Nanobody variants against ClpS

The target is the ATP-dependent Clp protease adapter protein ClpS from Candidatus Pelagibacteraceae.

Target sequence: MKKKLDIIEKIKDQKKNKKPTLYKIIILNDDFTTMEFVVKILIMFLNKSKRQAVSLMTKVHNEGSAVCGLYAMDIAITIQKKIHNYSRINLQPLKCIIK

Starting nanobody, numbered sequentially along the chain: EVQLLESGGGEVQPGGSLRLSCAASGFFLSFGAMSWYRQAPGKQREWVSTIRFGGGTEYAESVKGRFTISRDNAKNTLYLQMSSLRAEDTAVYYCARNGMMRANVYDESDYDVWGQGTLVTVKP

This is the structural model for those sequences.
Amino acid sequence: MKKKLDIIEKIKDQKKNKKPTLYKIIILNDDFTTMEFVVKILIMFLNKSKRQAVSLMTKVHNEGSAVCGLYAMDIAITIQKKIHNYSRINLQPLKCIIK
Amino acid sequence: EVQLLESGGGEVQPGGSLRLSCAASGFFLSFGAMSWYRQAPGKQREWVSTIRFGGGTEYAESVKGRFTISRDNAKNTLYLQMSSLRAEDTAVYYCARNGMMRANVYDESDYDVWGQGTLVTVKP
């Protein structure tokens, strides 16, 4: 009985130790991006509901930036590139950073 | 297609009241700051009132206490309730939208959608 419990604890420890380091995607405020565009980006690229996207957009508006998601580094870089490319095609200066 | 359409202008006696409406289509009025501007004959267009994203309101000193700006998000319509009207309030009234994330509500060039205007005439 005790041996089986010890094995389960080791399996849990291994899974716990395999978690990737997560990085913040942060949306930055600017003078020209529209509120509708920020909401659109949050829904399209950061998997937010409309309610979540409006809340985060409001935080960017009021506070200058907001943490909009946590991702492994390779995923965060991919999302950042997609957001920046889409924004530039739509003539929006929106910028996001990874920390 | 993004549009603003003002209505409710007309002739009124001094001391009278009017309510202007500004119907929005193609965008949500709640996403941005909305303002009223006016232009009297031969004068530059001047700011009258703003309702900010988040609901805060501001008024030019010349209309403070007499005009009330409001927004009905369900009808997607901006209002200007005008009371105690004076001859100097005679103008074409325009509604305008500033939908930018960092709106400078005092910079007229930051307003990207404008209505065609509605005439208010206060009789002498």
């Amino acid at each position: 009985m005790k041996k089986k419990l010890d094995i389960i604890e080791k399996i849990k420890d291994q899974k716990k130790n395999k978690k990737p380091t997560l990085y913040k995607i942060i949306i930055l405020n600017d003078d020209f991006t529209t509120m509708e565009f920020v909401v659109k980006i949050l829904i399209m690229f950061l998997n937010k509901s409309k309610r979540q996207a409006v809340s985060l957009m409001t935080k960017v508006h009021n506070e200058g930036s907001a943490v909009c998601g946590l991702y492994a580094m390779d995923i965060a870089i991919t999302i950042q590139k997609k957001i920046h490319n889409y924004s530039r095609i739509n003539l929006q200066p929106l910028k996001c950073i990874i920390k | 297609e993004v549009q603003l359409l003002e209505s409710g202008g007309g002739e009124v006696q001094p001391g009278g009241s009017l309510r202007l409406s500004c119907a929005a289509s193609g965008f949500f009025l709640s996403f941005g700051a909305m303002s009223w501007y006016r232009q009297a004959p031969g004068k530059q267009r001047e700011w009258v009132s703003t309702i900010r994203f988040g609901g805060g309101t501001e008024y030019a000193e010349s209309v403070k206490g007499r005009f009330t700006i409001s927004r009905d998000n369900a009808k997607n319509t901006l209002y200007l309730q005008m009371s105690s009207l004076r001859a100097e309030d005679t103008a074409v009234y325009y509604c305008a939208r500033n939908g930018m994330m960092r709106a400078n509500v005092y910079d007229e060039s930051d307003y990207d959608v404008w209505g065609q205007g509605t005439l208010v005439t206060v009789k002498p």

All structures and binding effects described here are predicted by computation, and none is measured.

The first round changes phenylalanine 53 to methionine and methionine 101 to serine, and the predicted verdict is strongly unfavorable against the starting design, which serves as the reference. In that design, the binder's Met101 in CDR3 nestles among target Asn29, Thr34, Met35, Val38, Met57, Val60 and His61, while Phe53 in CDR2 covers target Met35, Met57, Thr58 and His61. The variant cannot be placed reliably. Serine is probably too small and polar for this largely hydrophobic pocket, though either mutation may contribute.

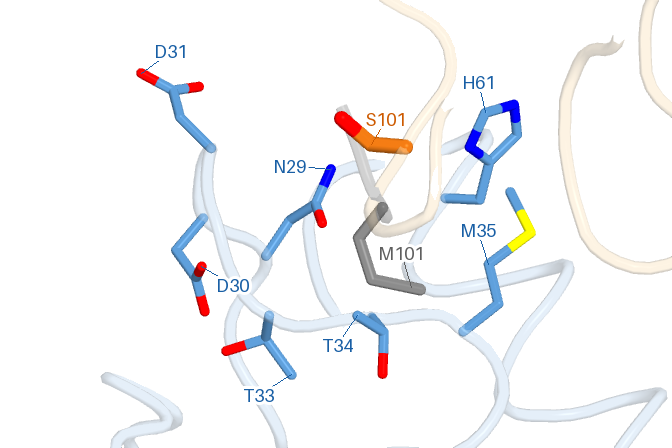
Methionine 101 to serine, overlaid on the reference pose near target Asn29, Met35 and His61, with the old side chain gray, the new one orange and target residues blue. Only one of the repeated predictions is pictured each time, with dashes for its possible hydrogen bonds; the discussion ignores those that don't recur across predictions.

With glycine 99 to proline and asparagine 104 to arginine in place, the binder is predicted to outbind the reference. Pro99 keeps the backbone hydrogen bond to target Met35 and adds contact with Thr34, and its ring may stiffen CDR3. Arg104 reaches target Phe32, whereas asparagine had no steady partner. Although Met101 loses its backbone hydrogen bond to target His61, the pair is carried forward as the new reference.

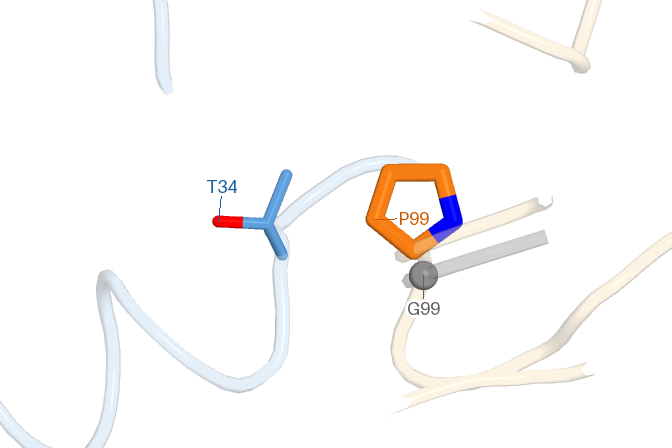
Glycine 99 to proline, beside target Thr34.

Applied to this reference, phenylalanine 31 to proline with arginine 104 to tyrosine strongly disfavors predicted binding. Phe31 in CDR1 had rested against target Glu36, Val39 and Val54, and Arg104 against Phe32. No dependable complex emerges. Proline may both remove useful surface and distort CDR1.

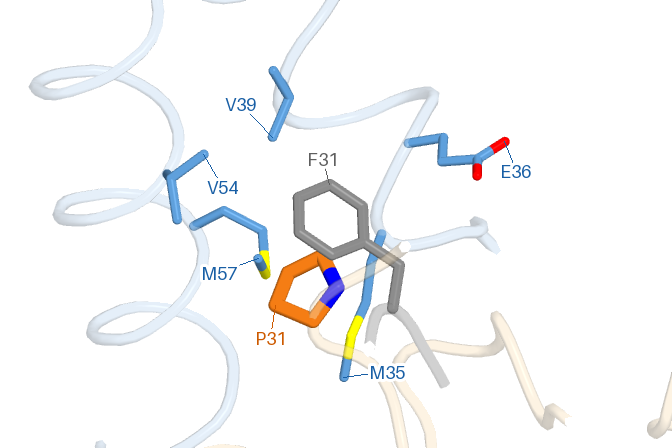
Phenylalanine 31 to proline, near target Glu36, Val39 and Val54.

With glycine 32 to leucine and arginine 97 to tyrosine, modelled binding is far weaker than for the reference. The binder's Gly32 had just grazed target Met35, and Arg97 had formed a salt bridge with target Glu36. Leucine may crowd the interface and tyrosine lacks the charge, but the variant's position is too uncertain to test either idea.

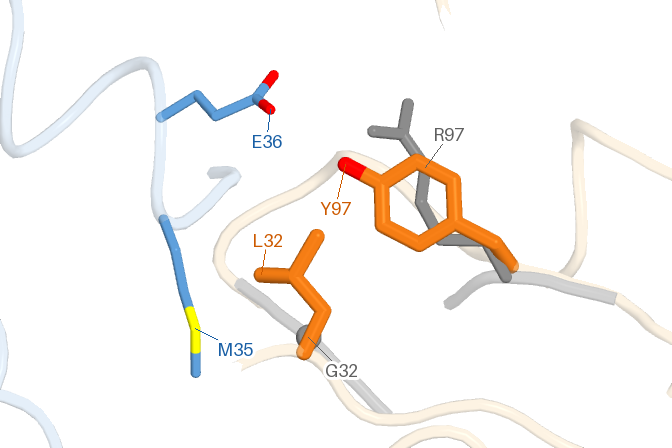
Glycine 32 to leucine and arginine 97 to tyrosine, overlaid on the reference pose by target Met35 and Glu36.

For arginine 97 to glutamate with arginine 104 to lysine, the computed verdict is strongly unfavorable. The binder finds no settled orientation. Lysine preserves the charge that lay by target Phe32, whereas Glu97 puts an acid where arginine had paired with target Glu36, so repulsion is a plausible cause.

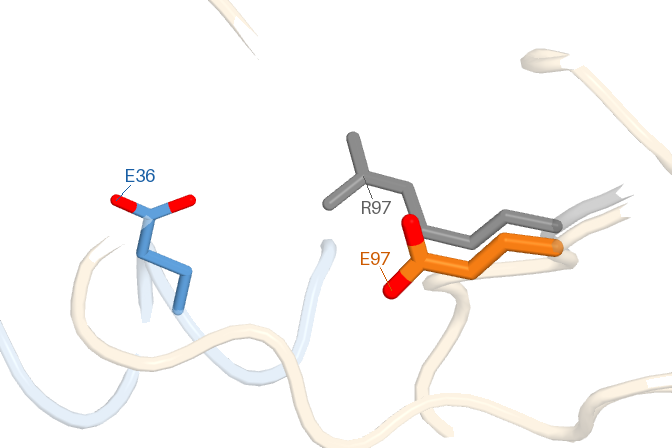
Arginine 97 to glutamate, near target Glu36.

With phenylalanine 31 to leucine and phenylalanine 53 to methionine, the binder is expected to fall far short of the reference. Leu31 loses target Val39, and Met53 keeps target Met35 and Met57 but gives up Thr58 and His61. Met101 also rearranges its contacts, and Arg104 leaves target Phe32. Both replacements are hydrophobic, which suggests that a ring's shape matters at one or both positions.

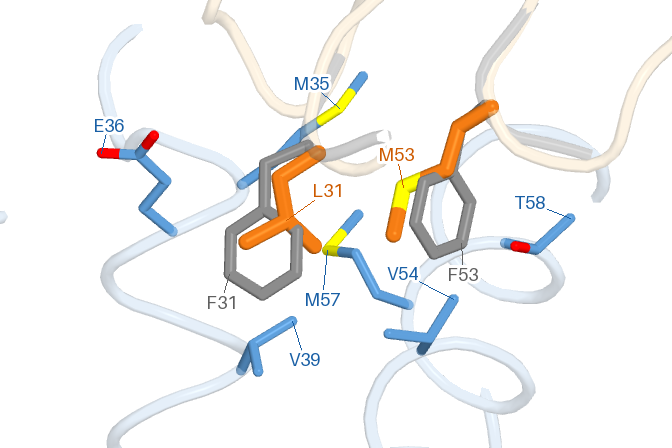
Phenylalanine 31 to leucine and phenylalanine 53 to methionine near target Met35, Val39 and Thr58, with the old binder laid onto the new pose.

Changing phenylalanine 31 to methionine and proline 99 to alanine disfavors predicted binding. Met31 stays on target Glu36 but trades Val39 and Val54 for Met35 and Met57. Ala99 keeps the backbone hydrogen bond without reaching target Thr34, and the binder's Arg102 and Arg104 also shed contacts. A looser CDR3 could account for part of the loss.

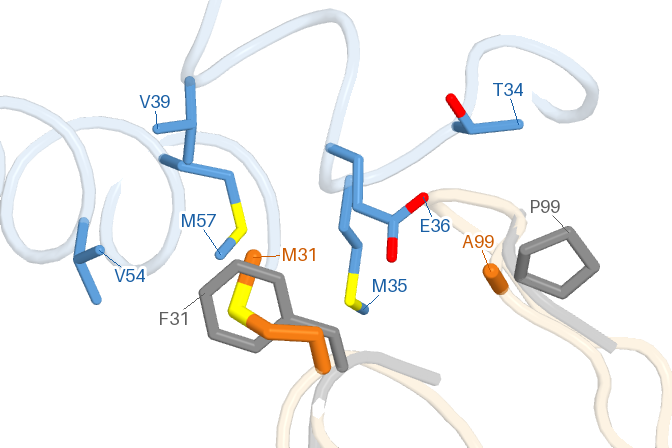
Phenylalanine 31 to methionine and proline 99 to alanine, near target Thr34, Glu36 and Val54.

With phenylalanine 31 to tyrosine and arginine 104 to serine, computed binding is about the same as for the reference, which is retained. Tyr31 holds target Glu36 and Val54 but not Val39, and Ser104 lets go of target Phe32. The Arg97 salt bridge and some Arg102 contacts disappear, while Met101 regains its hydrogen bond to target His61. These changes may offset one another, or each may matter little.

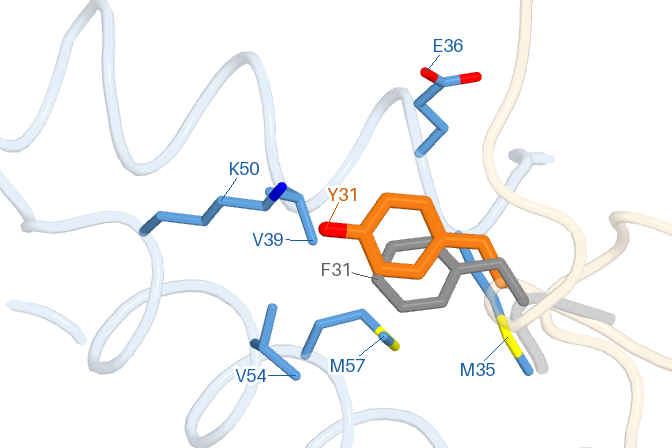
Phenylalanine 31 to tyrosine, near target Glu36, Val39 and Val54.

For arginine 102 to asparagine with arginine 104 to leucine, the predicted verdict is unfavorable. Arg102 in CDR3 had lain along the target loop from Asn29 to Asp31, forming a salt bridge with Asp31. Asn102 meets only that aspartate, offering a hydrogen bond but no charge, and Leu104 has no lasting contact. The missing ion pair is a likely contributor.

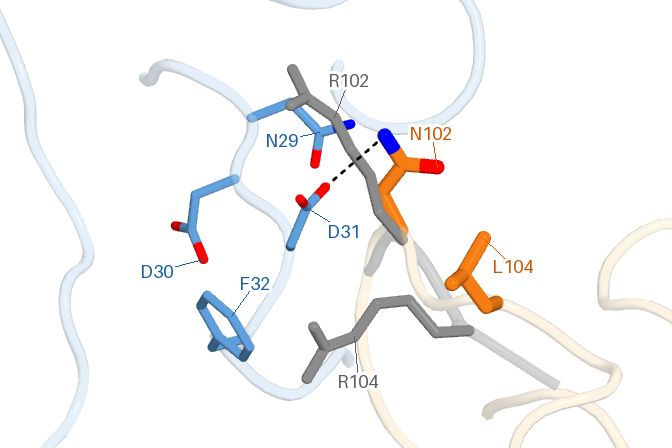
Arginine 102 to asparagine and arginine 104 to leucine, beside target Asn29, Asp30, Asp31 and Phe32.

With methionine 100 to asparagine and methionine 101 to tryptophan, the binder is predicted to underperform the reference by a wide margin. No trustworthy bound arrangement is found. Tryptophan is probably too bulky for the pocket that holds Met101, and asparagine may poorly replace Met100 against target Phe32.

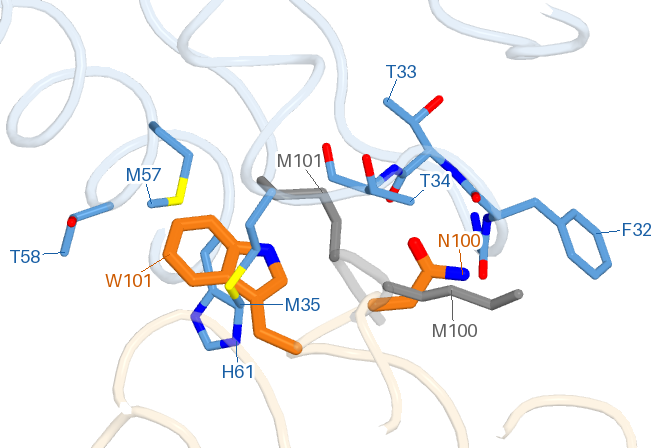
Methionine 100 to asparagine and methionine 101 to tryptophan, overlaid on the reference pose near target Phe32, Met35 and His61.

Applied to the reference, phenylalanine 53 to histidine with methionine 100 to lysine favors predicted binding. His53 keeps a flat ring against target Met35 and His61 and adds a hydrogen bond to Thr58, which may suit this partly polar patch. Lys100 still lies against target Phe32, although Arg104 slips away from it, and Met101 recovers its bond to target His61. Both mutations enter the reference, and their separate shares are unknown.

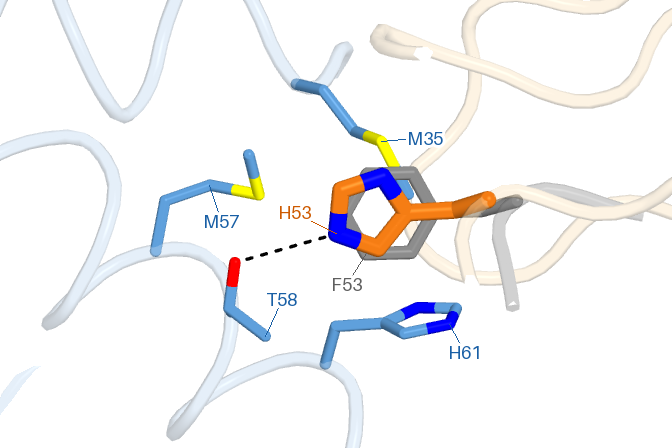
Phenylalanine 53 to histidine, near target Met35, Met57, Thr58 and His61.

With proline 99 to threonine and methionine 101 to arginine, modelled binding is far weaker than for the new reference. The variant has no reliable placement. Burying a charge among target Met35, Val38 and Val60 would probably be costly, and the proline ring that met target Thr34 is also gone.

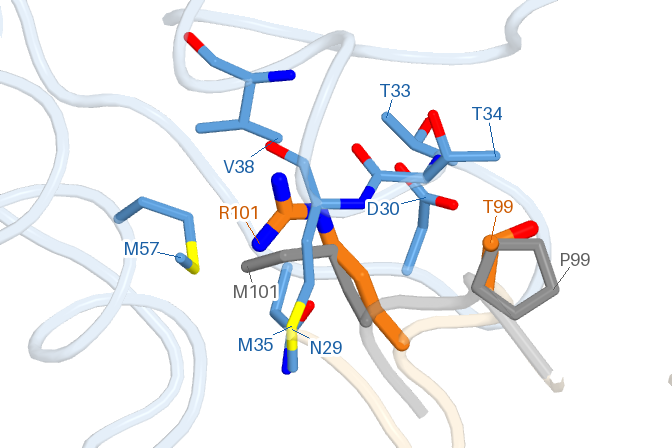
Proline 99 to threonine and methionine 101 to arginine, overlaid on the reference pose near target Thr34, Met35 and Val38.

For phenylalanine 31 to tyrosine with arginine 104 to tyrosine, the computed verdict is favorable, and this variant becomes the reference. Tyr31 touches target Glu36 and Val54 as phenylalanine did, and Tyr104 has no steady partner. Elsewhere, His53 settles against target Thr58 and Met101 gains a backbone hydrogen bond to target Asn29, while the Arg97 salt bridge and some CDR3 packing lapse. Contacts at the mutated positions do not explain the gain.

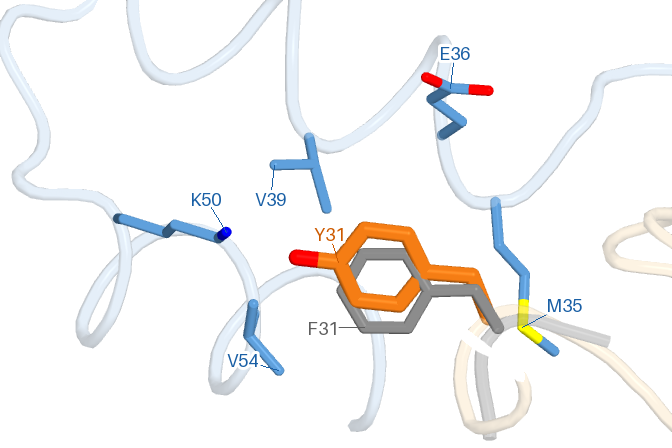
Phenylalanine 31 to tyrosine, near target Glu36, Lys50 and Val54.

With tyrosine 31 to arginine and lysine 100 to tyrosine, the binder is expected to trail the reference by a long way. Tyr31 had leaned on target Glu36 and Val54, while Lys100 only brushed target residues 31 to 35. The binder now shifts, and neither new side chain keeps a steady contact, so either mutation could have displaced it.

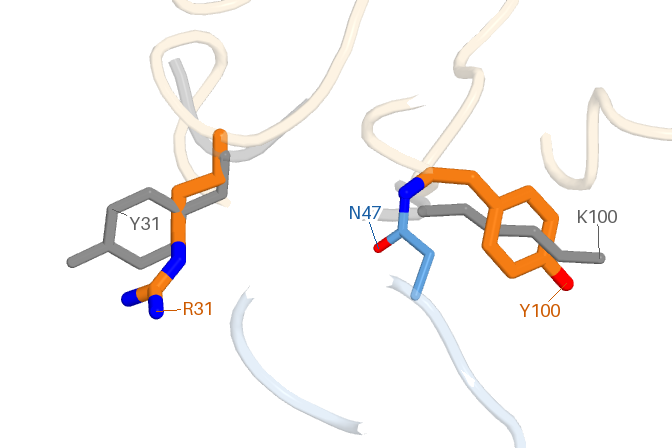
Tyrosine 31 to arginine and lysine 100 to tyrosine, with target Asn47 drawn and the old binder laid onto the new pose.

Changing phenylalanine 28 to threonine and tyrosine 106 to glycine strongly disfavors predicted binding. Phe28 in CDR1 only skimmed target Lys50, and neither Tyr106 in CDR3 nor the replacements steadily touch the target, so direct contacts explain little. Met101 loses its bond to target Asn29 even as CDR3 gains some packing. One or both rings may support the binder's loop shapes.

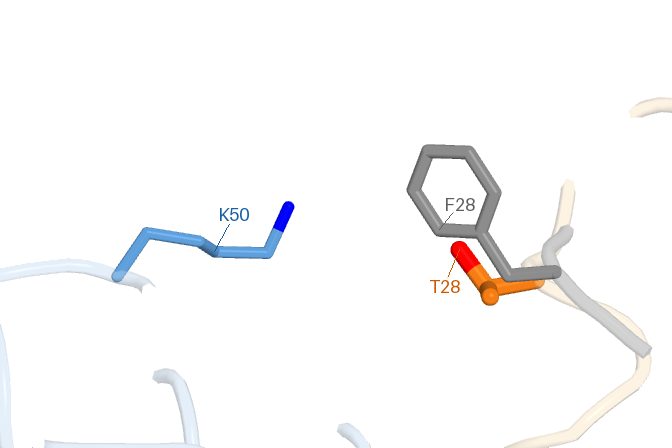
Phenylalanine 28 to threonine, near target Lys50.

With histidine 53 to methionine and methionine 101 to leucine, computed binding is far weaker than for the reference. The bound geometry is uncertain. Methionine is unlikely to reproduce the hydrogen bond from His53 to target Thr58, and branched leucine may fit the pocket less well than flexible Met101.

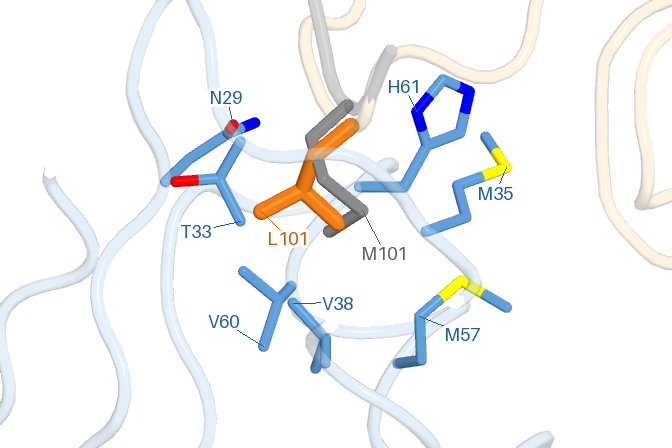
Methionine 101 to leucine, near target Met35, Val38, Val60 and His61.

For methionine 101 to leucine with arginine 102 to serine, the predicted verdict is strongly unfavorable. Leu101 occupies the pocket but loses packing against target Thr33 and His61 and the hydrogen bond to Asn29. Ser102 replaces the salt bridge with hydrogen bonds to target Asp31 and the Asp30 backbone. These apparently cannot make up for the altered fit and lost charge.

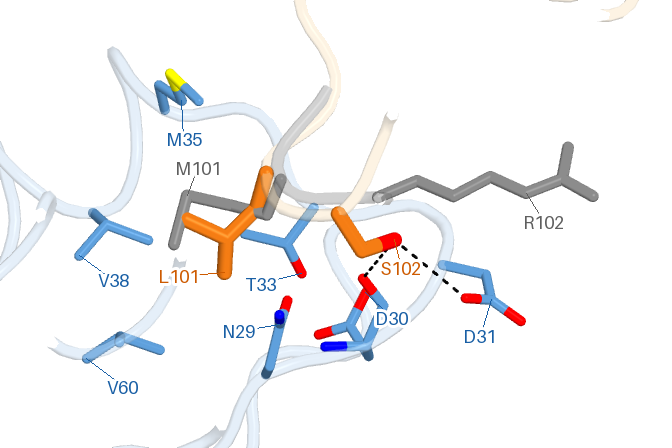
Methionine 101 to leucine and arginine 102 to serine, near target Asp30, Asp31, Met35 and Val60.

With histidine 53 to phenylalanine and proline 99 to glycine, both returns to the starting residue, the binder is predicted to fall far below the reference. Phe53 adds contact with target His61 but cannot hydrogen bond to Thr58. Gly99 loses target Thr34, and Met101 its bond to target Asn29. A new backbone hydrogen bond between Phe28 and target Glu36 does not appear to compensate.

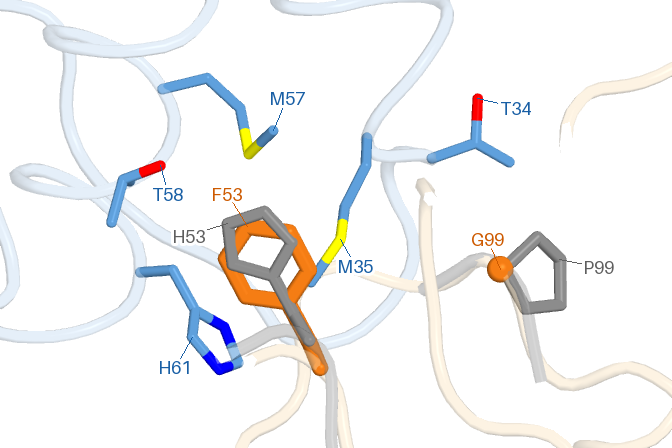
Histidine 53 to phenylalanine and proline 99 to glycine, near target Thr34, Thr58 and His61.

Applied to the reference, tyrosine 31 to asparagine with arginine 102 to lysine disfavors modelled binding. Asn31 keeps target Glu36 but loses Val54. Lys102 touches target Asp31 without forming a salt bridge, which suggests that arginine's reach and geometry matter as well as its charge.

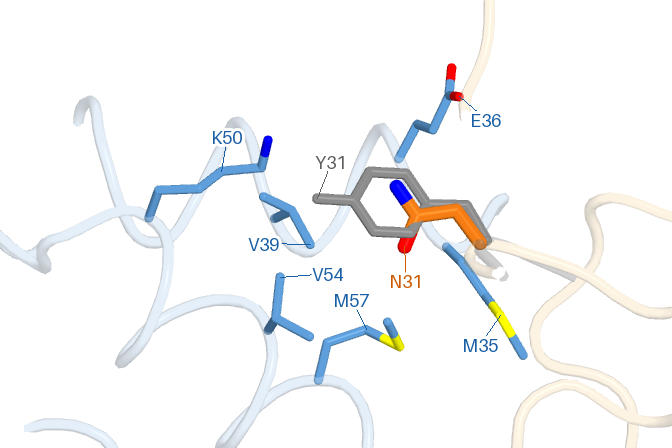
Tyrosine 31 to asparagine, near target Glu36 and Val54.

The best design overall is the reference from the thirteenth round, predicted to bind far better than the start. It differs from the start by Tyr31, His53, Pro99, Lys100 and Tyr104.

Final sequence: EVQLLESGGGEVQPGGSLRLSCAASGFFLSYGAMSWYRQAPGKQREWVSTIRHGGGTEYAESVKGRFTISRDNAKNTLYLQMSSLRAEDTAVYYCARNPKMRAYVYDESDYDVWGQGTLVTVKP

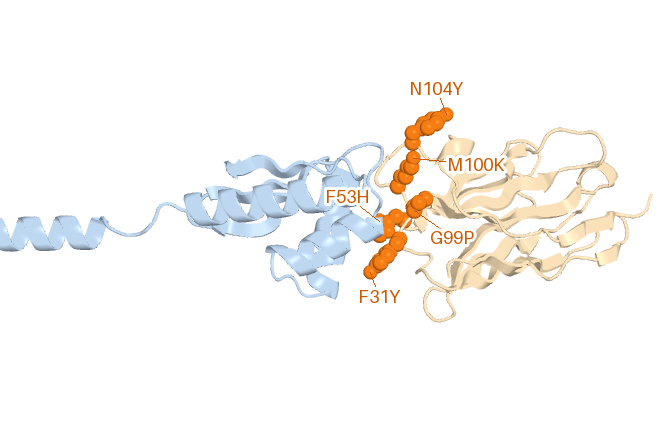
The whole final complex, with the target pale blue, the binder pale orange and side chains that differ from the start as orange spheres.

The predictions favor a binder anchored by Met101, with its side chain among target Met35, Val38, Met57 and Val60 and its backbone bonded to target Thr33. On either side, they favor Pro99 against target Thr34 and Arg102 paired with target Asp31. The target's helices appear best served by rings: His53 with a hydrogen bond to target Thr58, and tyrosine or phenylalanine at binder position 31 over target Glu36 and Val54. Binder position 104 seems tolerant, and position 100 accepts methionine or lysine.

Because the mutations come in pairs, each preference is an inference. The predictions argue against small polar, branched, bulky or charged replacements for Met101, and against giving up Pro99, Arg102 or the rings at binder positions 31 and 53. They also favor keeping the binder's Gly32 and Arg97, although the latter's salt bridge appears dispensable, and retaining its Phe28 and Tyr106, even though they have little direct contact with the target.